Q: The target is an FHA domain-containing protein from Betaproteobacteria: MAILRNEALRRRVMLRPIHTFGRHPASCRTVLQEADVSKLHALIRWNGSQWEIYDQSRNGTLLGGKKLPAGQWQALQKGQHIQFGAGPNAIWEVIDDAAPQVCLFALDEPCQIQHLRPEENLLPDVSAPEVNIYHSNATWLLDRMNRMDALADGDCIRIGPQLWEFVLGEELDMTQEAPAQGKEEVAEDLHFDFHLSQNEEHTSLDLRVGQQVISLGERIHHYTLATLARQRLRDARQGVEESSQGWIPLDNLARMLGVDPPYINIQIFRARQQITRALPMSRQPACLFERRRGEVRFGGYPFRILKGLTEEGSFPHAAMM

The starting minibinder is: MSEKEKRLVTIANFIRRHSEFVIEGIKEYRKKGDKESLEEIELHALGIEVLSRRLREIVEELQ

Co-folded model of the target and the binder:
Amino acid sequence: MAILRNEALRRRVMLRPIHTFGRHPASCRTVLQEADVSKLHALIRWNGSQWEIYDQSRNGTLLGGKKLPAGQWQALQKGQHIQFGAGPNAIWEVIDDAAPQVCLFALDEPCQIQHLRPEENLLPDVSAPEVNIYHSNATWLLDRMNRMDALADGDCIRIGPQLWEFVLGEELDMTQEAPAQGKEEVAEDLHFDFHLSQNEEHTSLDLRVGQQVISLGERIHHYTLATLARQRLRDARQGVEESSQGWIPLDNLARMLGVDPPYINIQIFRARQQITRALPMSRQPACLFERRRGEVRFGGYPFRILKGLTEEGSFPHAAMM
Amino acid sequence: MSEKEKRLVTIANFIRRHSEFVIEGIKEYRKKGDKESLEEIELHALGIEVLSRRLREIVEELQ
């Protein structure tokens, strides 16, 4: 897997086979904060043989100090420096250019990679495993014997003393190519509308993508999503900083919902599956859920919560802060 | 014990544990009658299916 490093920001990013860079949180895999960065600034892809970069920015992208030609893919190799815009923190080094492969990427120890096989991965040790990771029915499963989780790209898992990011080494089935997007056809924002009955026994979910509304009906896992959204709304109203908003320990979430803890991960998996199946590949949410050690939150997507005919609240994306 | 033999034993233990949780899920379903219990049973059953196939593959590799 290719790795980009920004020393000024102390960030490392493992590249996905199609990897977007820009200011727009809902459309970009790596969100860049500088004001002179375009909403959809650049795209990096694996073309089957090498990594390539494509500039679609207003203010340009530099590779090795040279401005990338508009509308052309350029080869990207280890040791090169990428500059998105002109800001002081805009420089990223390519420190690894290996081909995409499904893996665990160490969050606590840089450049540690555990490659995964579809058949089995008994970790940390075959004789005393904490987990078995394997692929079935287009899904990567984290099997802890008493608990089964579906892994999504970017999920963080603890195995022994080490914290790992799960990195999916293959792109989802997408029909969209970066050149076909055009820079003025930026992906429309995804909005979540939760409709709760007065007694809260029924929760329906609608997705708004621009002017289109996609009804997901009523599912048990919609109440789990609404509960996560409520926590983010409550924290925002109490002035909690954005990075700390909305986190719920899995055990607490299980108690709030009156279910056993194993059901929470299954409900999150089913919700992710329903939402991703309902959306075209060009509109797939990059960070629908965020996870950290033993905690989960609803991603930074705008939402409304309606109870009966009354709006309980709405959460504008980070702009409310 | 060889690496493949260790894998056989370990995978068999995963299958056994999943079967136990299927039984527990059936008990919960009889008690509550809820869809969540059926979903958990199905997920453990998926684990049994996948791991049983993997077990057979390892046995074939030893032959």
């Amino acid at each position: 897997m290719a790795i980009l490093r920004n020393e000024a920001l102390r960030r490392r990013v493992m590249l996905r086979p199609i990897h977007t860079f820009g200011r727009h949180p809902a459309s970009c895999r790596t969100v860049l904060q500088e004001a002179d960065v375009s909403k959809l600034h650049a795209l990096i892809r694996w073309n089957g043989s090498q990594w390539e970069i494509y500039d679609q920015s207003r203010n340009g992208t530099l590779l090795g100090g040279k401005k990338l030609p508009a509308g052309q893919w350029q080869a990207l190799q280890k040791g090169q420096h990428i500059q998105f815009g002109a800001g002081p923190n805009a420089i990223w080094e390519v420190i690894d250019d290996a081909a995409p492969q499904v893996c665990l990427f160490a969050l606590d120890e840089p450049c540690q990679i555990q490659h995964l096989r579809p058949e089995e991965n008994l970790l940390p040790d075959v004789s005393a495993p904490e987990v078995n990771i394997y692929h079935s029915n287009a899904t990567w499963l984290l099997d802890r014997m008493n608990r089964m989780d579906a892994l999504a790209d970017g999920d963080c898992i603890r195995i022994g003393p080490q914290l790992w990011e799960f990195v999916l080494g293959e792109e989802l089935d997408m029909t969209q190519e970066a050149p076909a997007q055009g820079k003025e056809e930026v992906a429309e924002d995804l909005h979540f509308d939760f409709h709760l009955s007065q007694n809260e026994e029924h929760t329906s979910l609608d997705l708004r993508v621009g002017q289109q509304v996609i009804s997901l009906g009523e599912r048990i896992h919609h109440y789990t999503l609404a509960t996560l959204a409520r926590q983010r709304l409550r924290d925002a109203r109490q002035g909690v900083e954005e990075s700390s908003q909305g986190w719920i320990p899995l055990d607490n979430l299980a108690r709030m919902l009156g279910v056993d803890p194993p059901y929470i991960n299954i409900q999150i998996f089913r919700a992710r599956q329903q939402i991703t199946r309902a959306l075209p590949m060009s509109r797939q949410p990059a960070c629908l859920f965020e996870r950290r050690r033993g905690e989960v939150r609803f991603g930074g997507y705008p939402f409304r919560i309606l109870k009966g005919l009354t709006e309980e609240g709405s959460f504008p994306h980070a702009a409310m802060m | 014990m060889s690496e493949k033999e260790k894998r056989l034993v370990t995978i068999a233990n995963f299958i056994r544990r999943h079967s136990e949780f299927v039984i527990e899920g059936i008990k919960e379903y009889r008690k509550k009658g809820d869809k969540e219990s059926l979903e958990e049973i199905e997920l453990h059953a998926l684990g049994i299916e996948v791991l049983s196939r993997r077990l057979r593959e390892i046995v074939e590799e030893l032959q």

A: All structures and outcomes here are a model's predictions, plausible but untested by experiment.

Q: What does p.Glu36Tyr + p.Val50Leu do? In the binder's second helix, Glu36 rests against target Tyr263 and Val50 against target Tyr134.

A: The pair is predicted to be harmful, so the starting sequence remains the working design. Tyr36 only grazes target Tyr263, while Leu50 keeps target Tyr134 and reaches Ser136. Binder Arg54 also loses its packing against target Glu120. The larger leucine may disturb that nearby contact, but this candidate cannot separate the two substitutions.

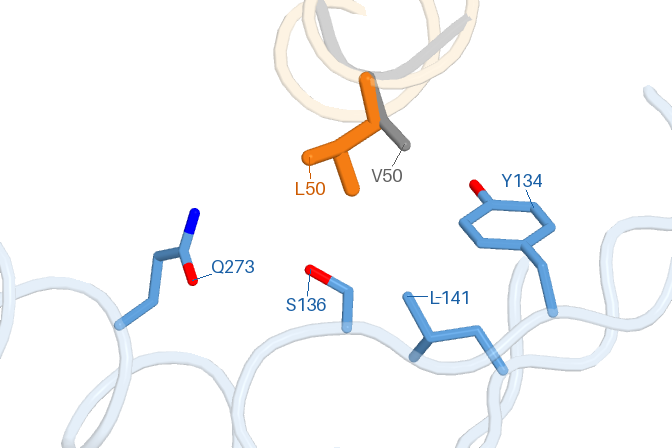
Binder p.Val50Leu, with the old binder laid onto the new pose, shows the old side chain in gray, the new in orange, and target Tyr134, Ser136, Leu141 and Gln273 in blue. Only one of the repeated predictions is pictured each time, with dashes for its possible hydrogen bonds; the description keeps to bonds found in a majority of the models.

Q: And p.Val50Phe alone, at that same contact with target Tyr134?

A: It is predicted to be very harmful. The model no longer places the binder reliably, so there are no new contacts to trust. A phenyl ring probably needs more room than this spot offers, which would also fit the leucine result.

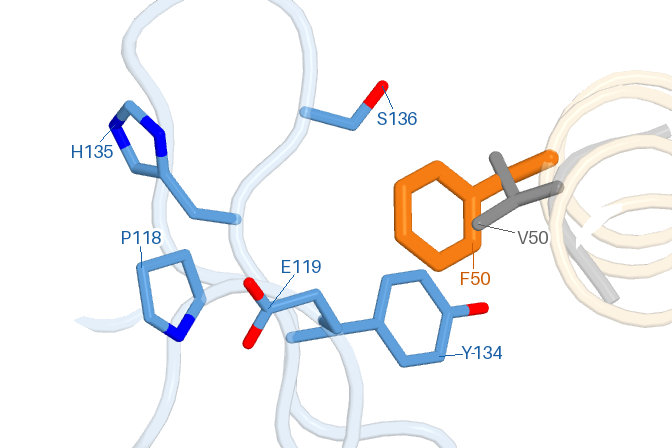
Binder p.Val50Phe is shown with target Glu119, Tyr134, His135 and Ser136.

Q: In the first helix, binder Phe21 lies against target Met145 and Asn146. How does p.Phe21Val fare?

A: This substitution is predicted to be helpful and enters the working design. Val21 only brushes those two residues, and binder His18 loses its packing against target Asp143. However, binder Glu39 gains a hydrogen bond to target Tyr263, and binder His44 now meets target Arg147. Since the gains lie elsewhere, removing the bulky ring may let the second helix settle better against the target.

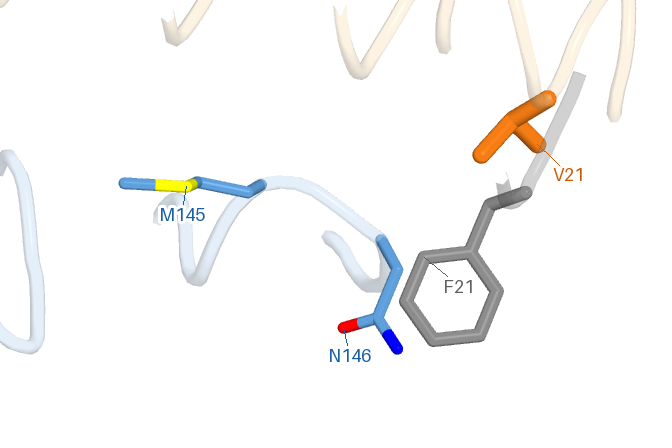
Binder p.Phe21Val is shown beside target Met145 and Asn146.

Q: What about p.His44Asn? This second-helix histidine touches Asn146 and Arg147 in a target loop.

A: The change is predicted to be very harmful, leaving the binder's position uncertain. Asparagine can still form hydrogen bonds, but it is smaller and may not cover the loop as the histidine ring does.

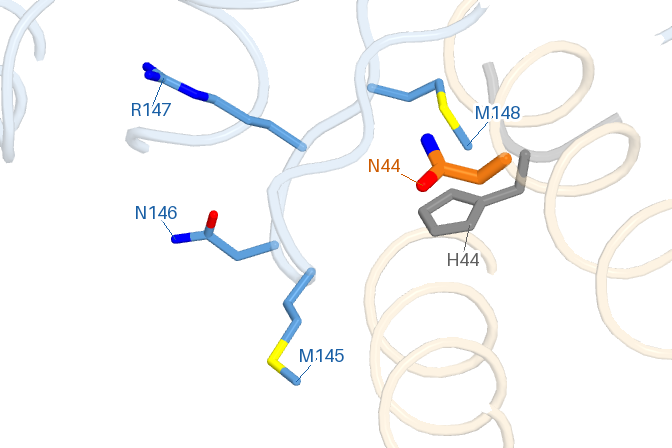
Binder p.His44Asn appears with target Met145, Asn146, Arg147 and Met148.

Q: Farther along that helix, binder Arg54 forms a salt bridge with target Glu120, touches Glu119 and sits near the like-charged Arg117. What happens with p.Arg54Lys?

A: Although it keeps the charge, it is predicted to be very harmful, and no dependable complex emerges. Positive charge alone seems insufficient. Arginine's longer reach and flat guanidinium group, which can offer paired hydrogen bonds to a carboxylate, may be what suits these glutamates.

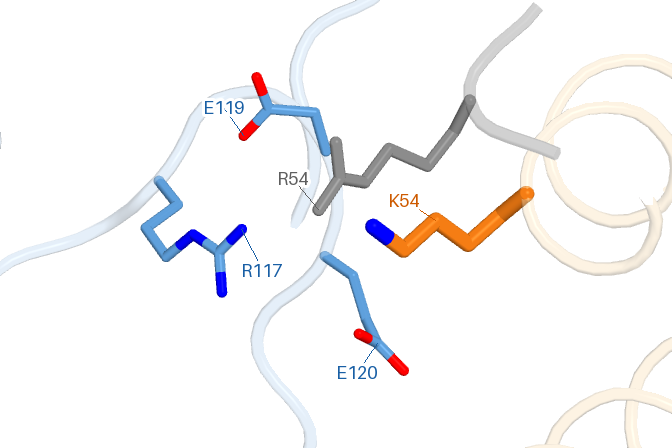
Binder p.Arg54Lys is drawn with target Arg117, Glu119 and Glu120.

Q: Binder Leu46, in the middle of the second helix, leans on target Phe269 in the working design. What does p.Leu46Gly do?

A: Glycine here is predicted to be very harmful, with no clear docking arrangement. It removes a hydrophobic side chain and also tends to destabilize helices, so lost packing, a looser helix or both could be responsible.

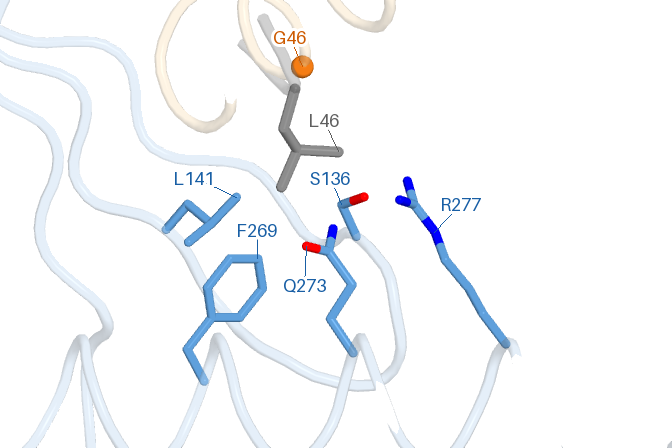
Binder p.Leu46Gly is shown among target Ser136, Leu141, Phe269, Gln273 and Arg277.

Q: How about p.His18Tyr + p.Arg54Asn? Binder His18, in the first helix, hydrogen bonds to target Asp143 and the Met145 backbone, and nestles against Met145 and Met148. Binder Arg54 pairs with target Glu120.

A: Together they are predicted to be very harmful, and the model cannot settle on a placement. Losing the arginine could be enough, given the lysine result. Tyrosine might also crowd the histidine's site, but its own effect is unknown.

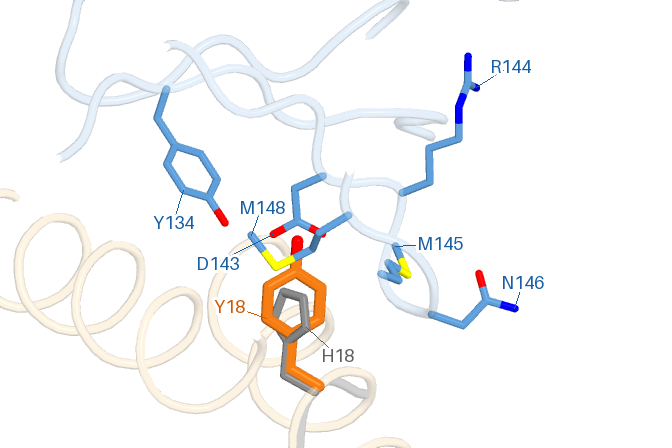
Binder p.His18Tyr, with the candidate laid onto the earlier design's pose, is shown near target Tyr134, Asp143, Met145 and Met148.

Q: What does p.His44Tyr do to the binder's contact with target Asn146 and Arg147?

A: It too is predicted to be very harmful, and its contacts cannot be read reliably. With both a smaller amide and a larger aromatic ring disfavored, this site probably depends on histidine's particular size and polarity.

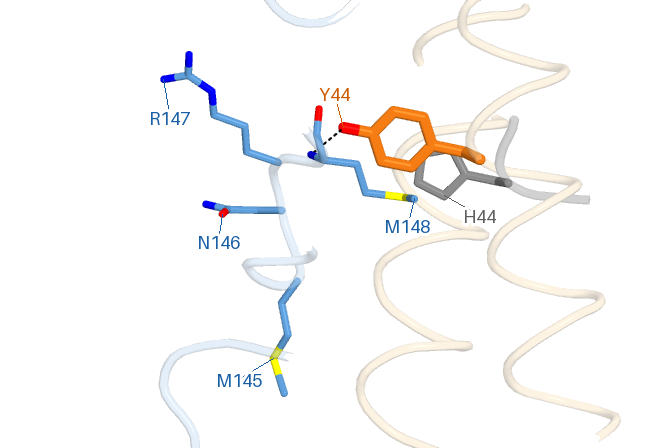
Binder p.His44Tyr appears beside target Met145, Asn146, Arg147 and Met148.

Q: And p.Arg54Glu, replacing the arginine beside target Glu119 and Glu120?

A: Reversing the charge is predicted to be very harmful, and the binder finds no convincing position. Glutamate cannot keep the salt bridge and probably repels both acidic residues. The nearby target Arg117 apparently does not compensate.

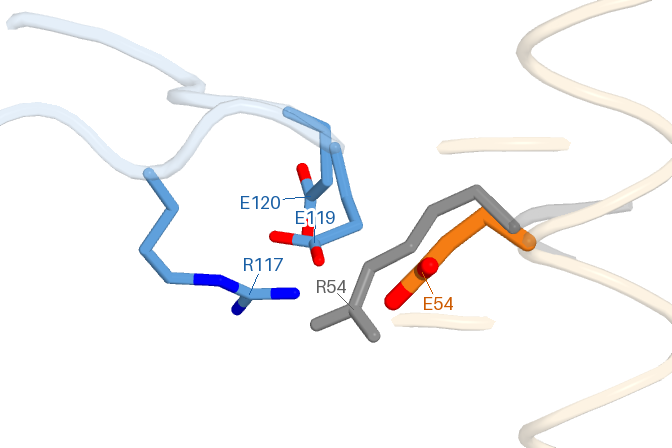
Binder p.Arg54Glu is shown with target Arg117, Glu119 and Glu120.

Q: What comes of p.Thr10Ser + p.Leu51Asn? In the first helix, binder Thr10 touches target Leu122 and Pro129 and hydrogen bonds to the Val126 backbone. In the second, binder Leu51 rests on target Tyr134.

A: This candidate is predicted to be helpful, and both substitutions join p.Phe21Val in the working design. Ser10 keeps the backbone bond and the Pro129 contact but lets go of Leu122. Asn51 trades Tyr134 for hydrogen bonds to target Asn132 and Asp143. Binder Arg7 and Ile11 now reach target Leu122, and Ile11 also meets target Glu120, while binder Glu39 loses its bond to target Tyr263.

Asparagine may satisfy polar groups that leucine could not, and dropping threonine's methyl group may let its neighbors move closer. Neither substitution appears alone, so neither can take the credit.

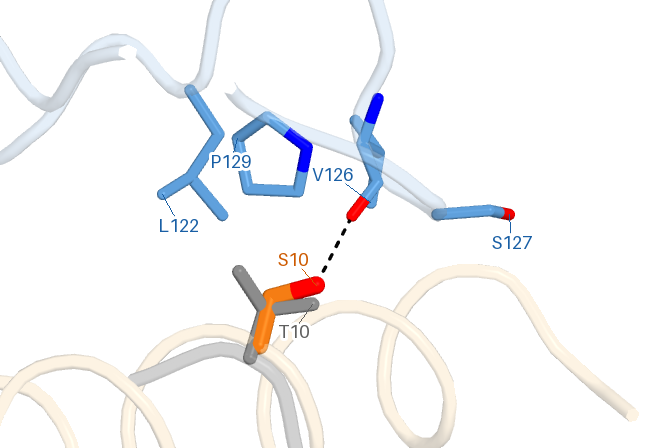
Binder p.Thr10Ser is drawn with target Leu122, Val126, Ser127 and Pro129.

Q: What about p.His18Gln + p.Arg54Tyr? Binder His18 still bonds to target Asp143 and the Met145 backbone, and binder Arg54 still pairs with target Glu120.

A: The combination is predicted to be very harmful and yields no trustworthy interface. Tyrosine cannot form the salt bridge, a likely cause given the other replacements of Arg54. Whether glutamine could stand in for histidine remains open.

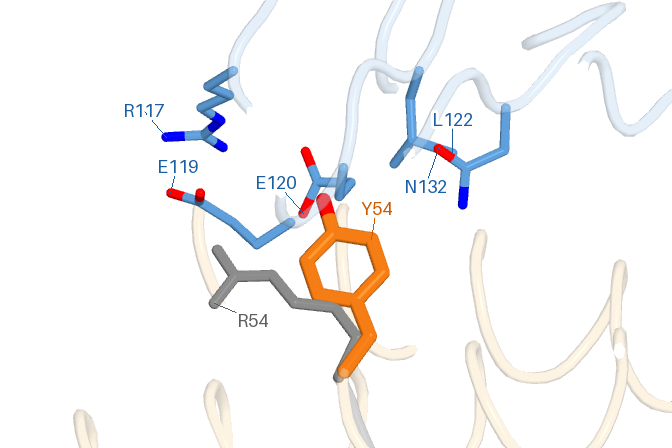
Binder p.Arg54Tyr, with the candidate laid onto the earlier design's pose, is shown near target Arg117, Glu119 and Glu120.

Q: Binder Glu40, in the second helix, forms a salt bridge with target Arg270. How does p.Glu40Thr fare?

A: It is predicted to be harmless but brings no gain, so the working design keeps Glu40. Thr40 loses the bridge and scarcely reaches Arg270. Binder Glu39 also pairs with that arginine, which may make the bridge from position 40 dispensable.

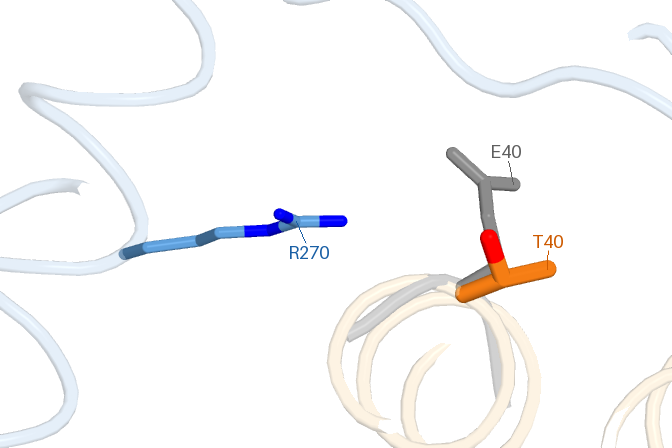
Binder p.Glu40Thr is shown beside target Arg270.

Q: And p.Lys6Met? This first-helix lysine only skims target Val126 and Ser127.

A: Methionine is predicted to be harmless, with the design faring about the same, and it is not carried forward. Met6 settles against target Ser127, while binder Arg7 loses its packing against target Glu120. These changes may offset each other, or simply matter little.

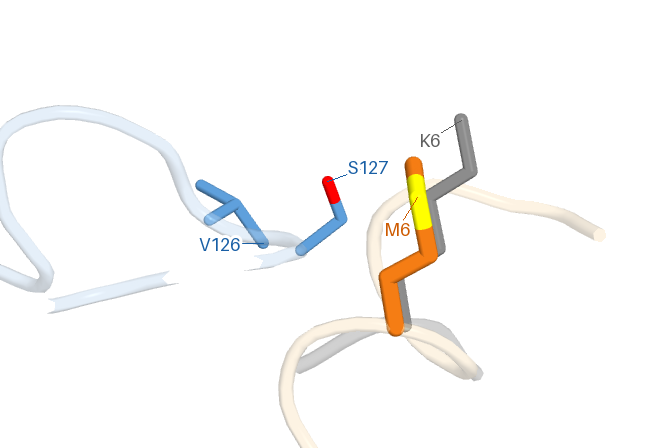
Binder p.Lys6Met appears with target Val126 and Ser127.

Q: What happens with p.Arg7Glu + p.Arg54Tyr? Both binder arginines form salt bridges with target Glu120 near Arg117, and Arg7, from the first helix, also lies along target Leu122 and Val126.

A: Replacing both is predicted to be very harmful, leaving the binding geometry unresolved. Target Glu120 would lose these positive partners and face a new negative charge, which plausibly explains the result. Because every other candidate lacking Arg54 also fares badly, this says little about Arg7 itself.

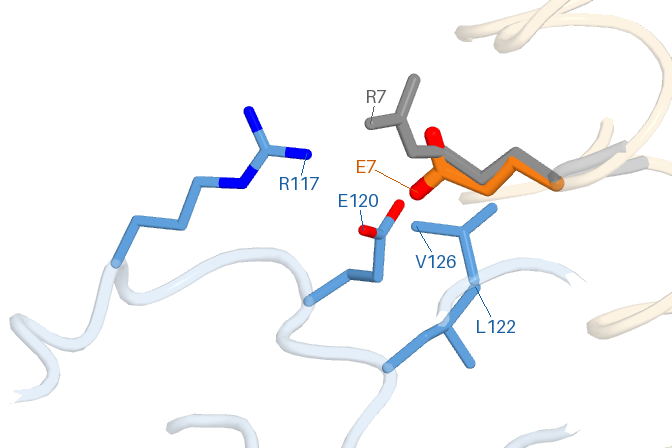
Binder p.Arg7Glu, with the candidate laid onto the earlier design's pose, is shown with target Arg117, Glu120, Leu122 and Val126.

Q: How does p.Glu40Asp affect the binder, where the glutamate pairs with target Arg270?

A: It is predicted to be harmless, with no real advantage, so Glu40 stays. The shorter Asp40 retains the salt bridge. Since threonine does about as well without one, this position probably contributes little.

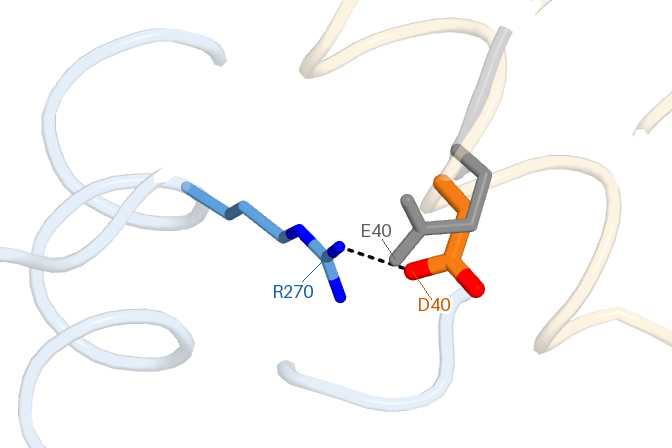
Binder p.Glu40Asp is drawn next to target Arg270.

Q: Which design comes out best overall?

A: The one carrying p.Thr10Ser + p.Phe21Val + p.Leu51Asn. It is predicted to be far better than the start, and its interface is modelled with confidence.

Its sequence is: MSEKEKRLVSIANFIRRHSEVVIEGIKEYRKKGDKESLEEIELHALGIEVNSRRLREIVEELQ

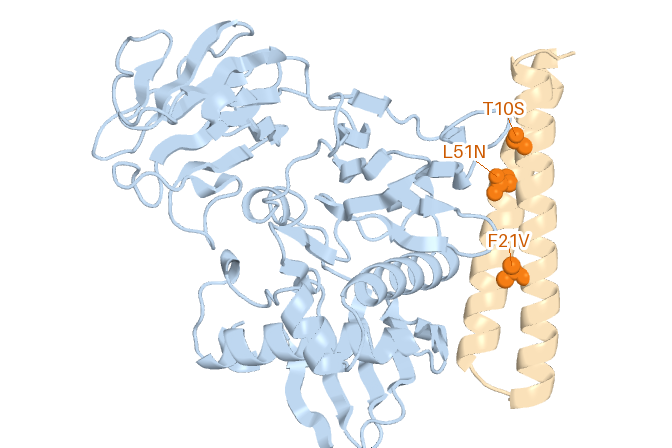
The whole final complex shows the target in pale blue and the binder in pale orange, with the side chains changed by p.Thr10Ser + p.Phe21Val + p.Leu51Asn as orange spheres.

Q: What does this target want from a binder?

A: The predictions most clearly favor keeping four residues on the binder's second helix: arginine at 54 for target Glu119 and Glu120, histidine at 44 for target Asn146 and Arg147, hydrophobic leucine at 46 for target Phe269, and compact valine at 50 for target Tyr134. They also favor valine over phenylalanine at 21, and serine at 10 together with asparagine at 51, whose amide bonds to target Asn132 and Asp143.

Other positions look important from their modelled contacts, though no candidate isolates them. Binder Phe14 spreads its ring over a patch including target Leu122, Pro129 and Val131, binder His18 bonds to target Asp143, and binder Arg7 pairs with target Glu120. The binder's acidic Glu39, Glu42 and Glu49 meet a basic surface formed by target Arg219, Arg270 and Arg277.

Binder positions 6 and 40 tolerate the substitutions tried. The predictions argue against a bulky ring at 50, glycine at 46, asparagine or tyrosine at 44, and replacing Arg54, even with lysine.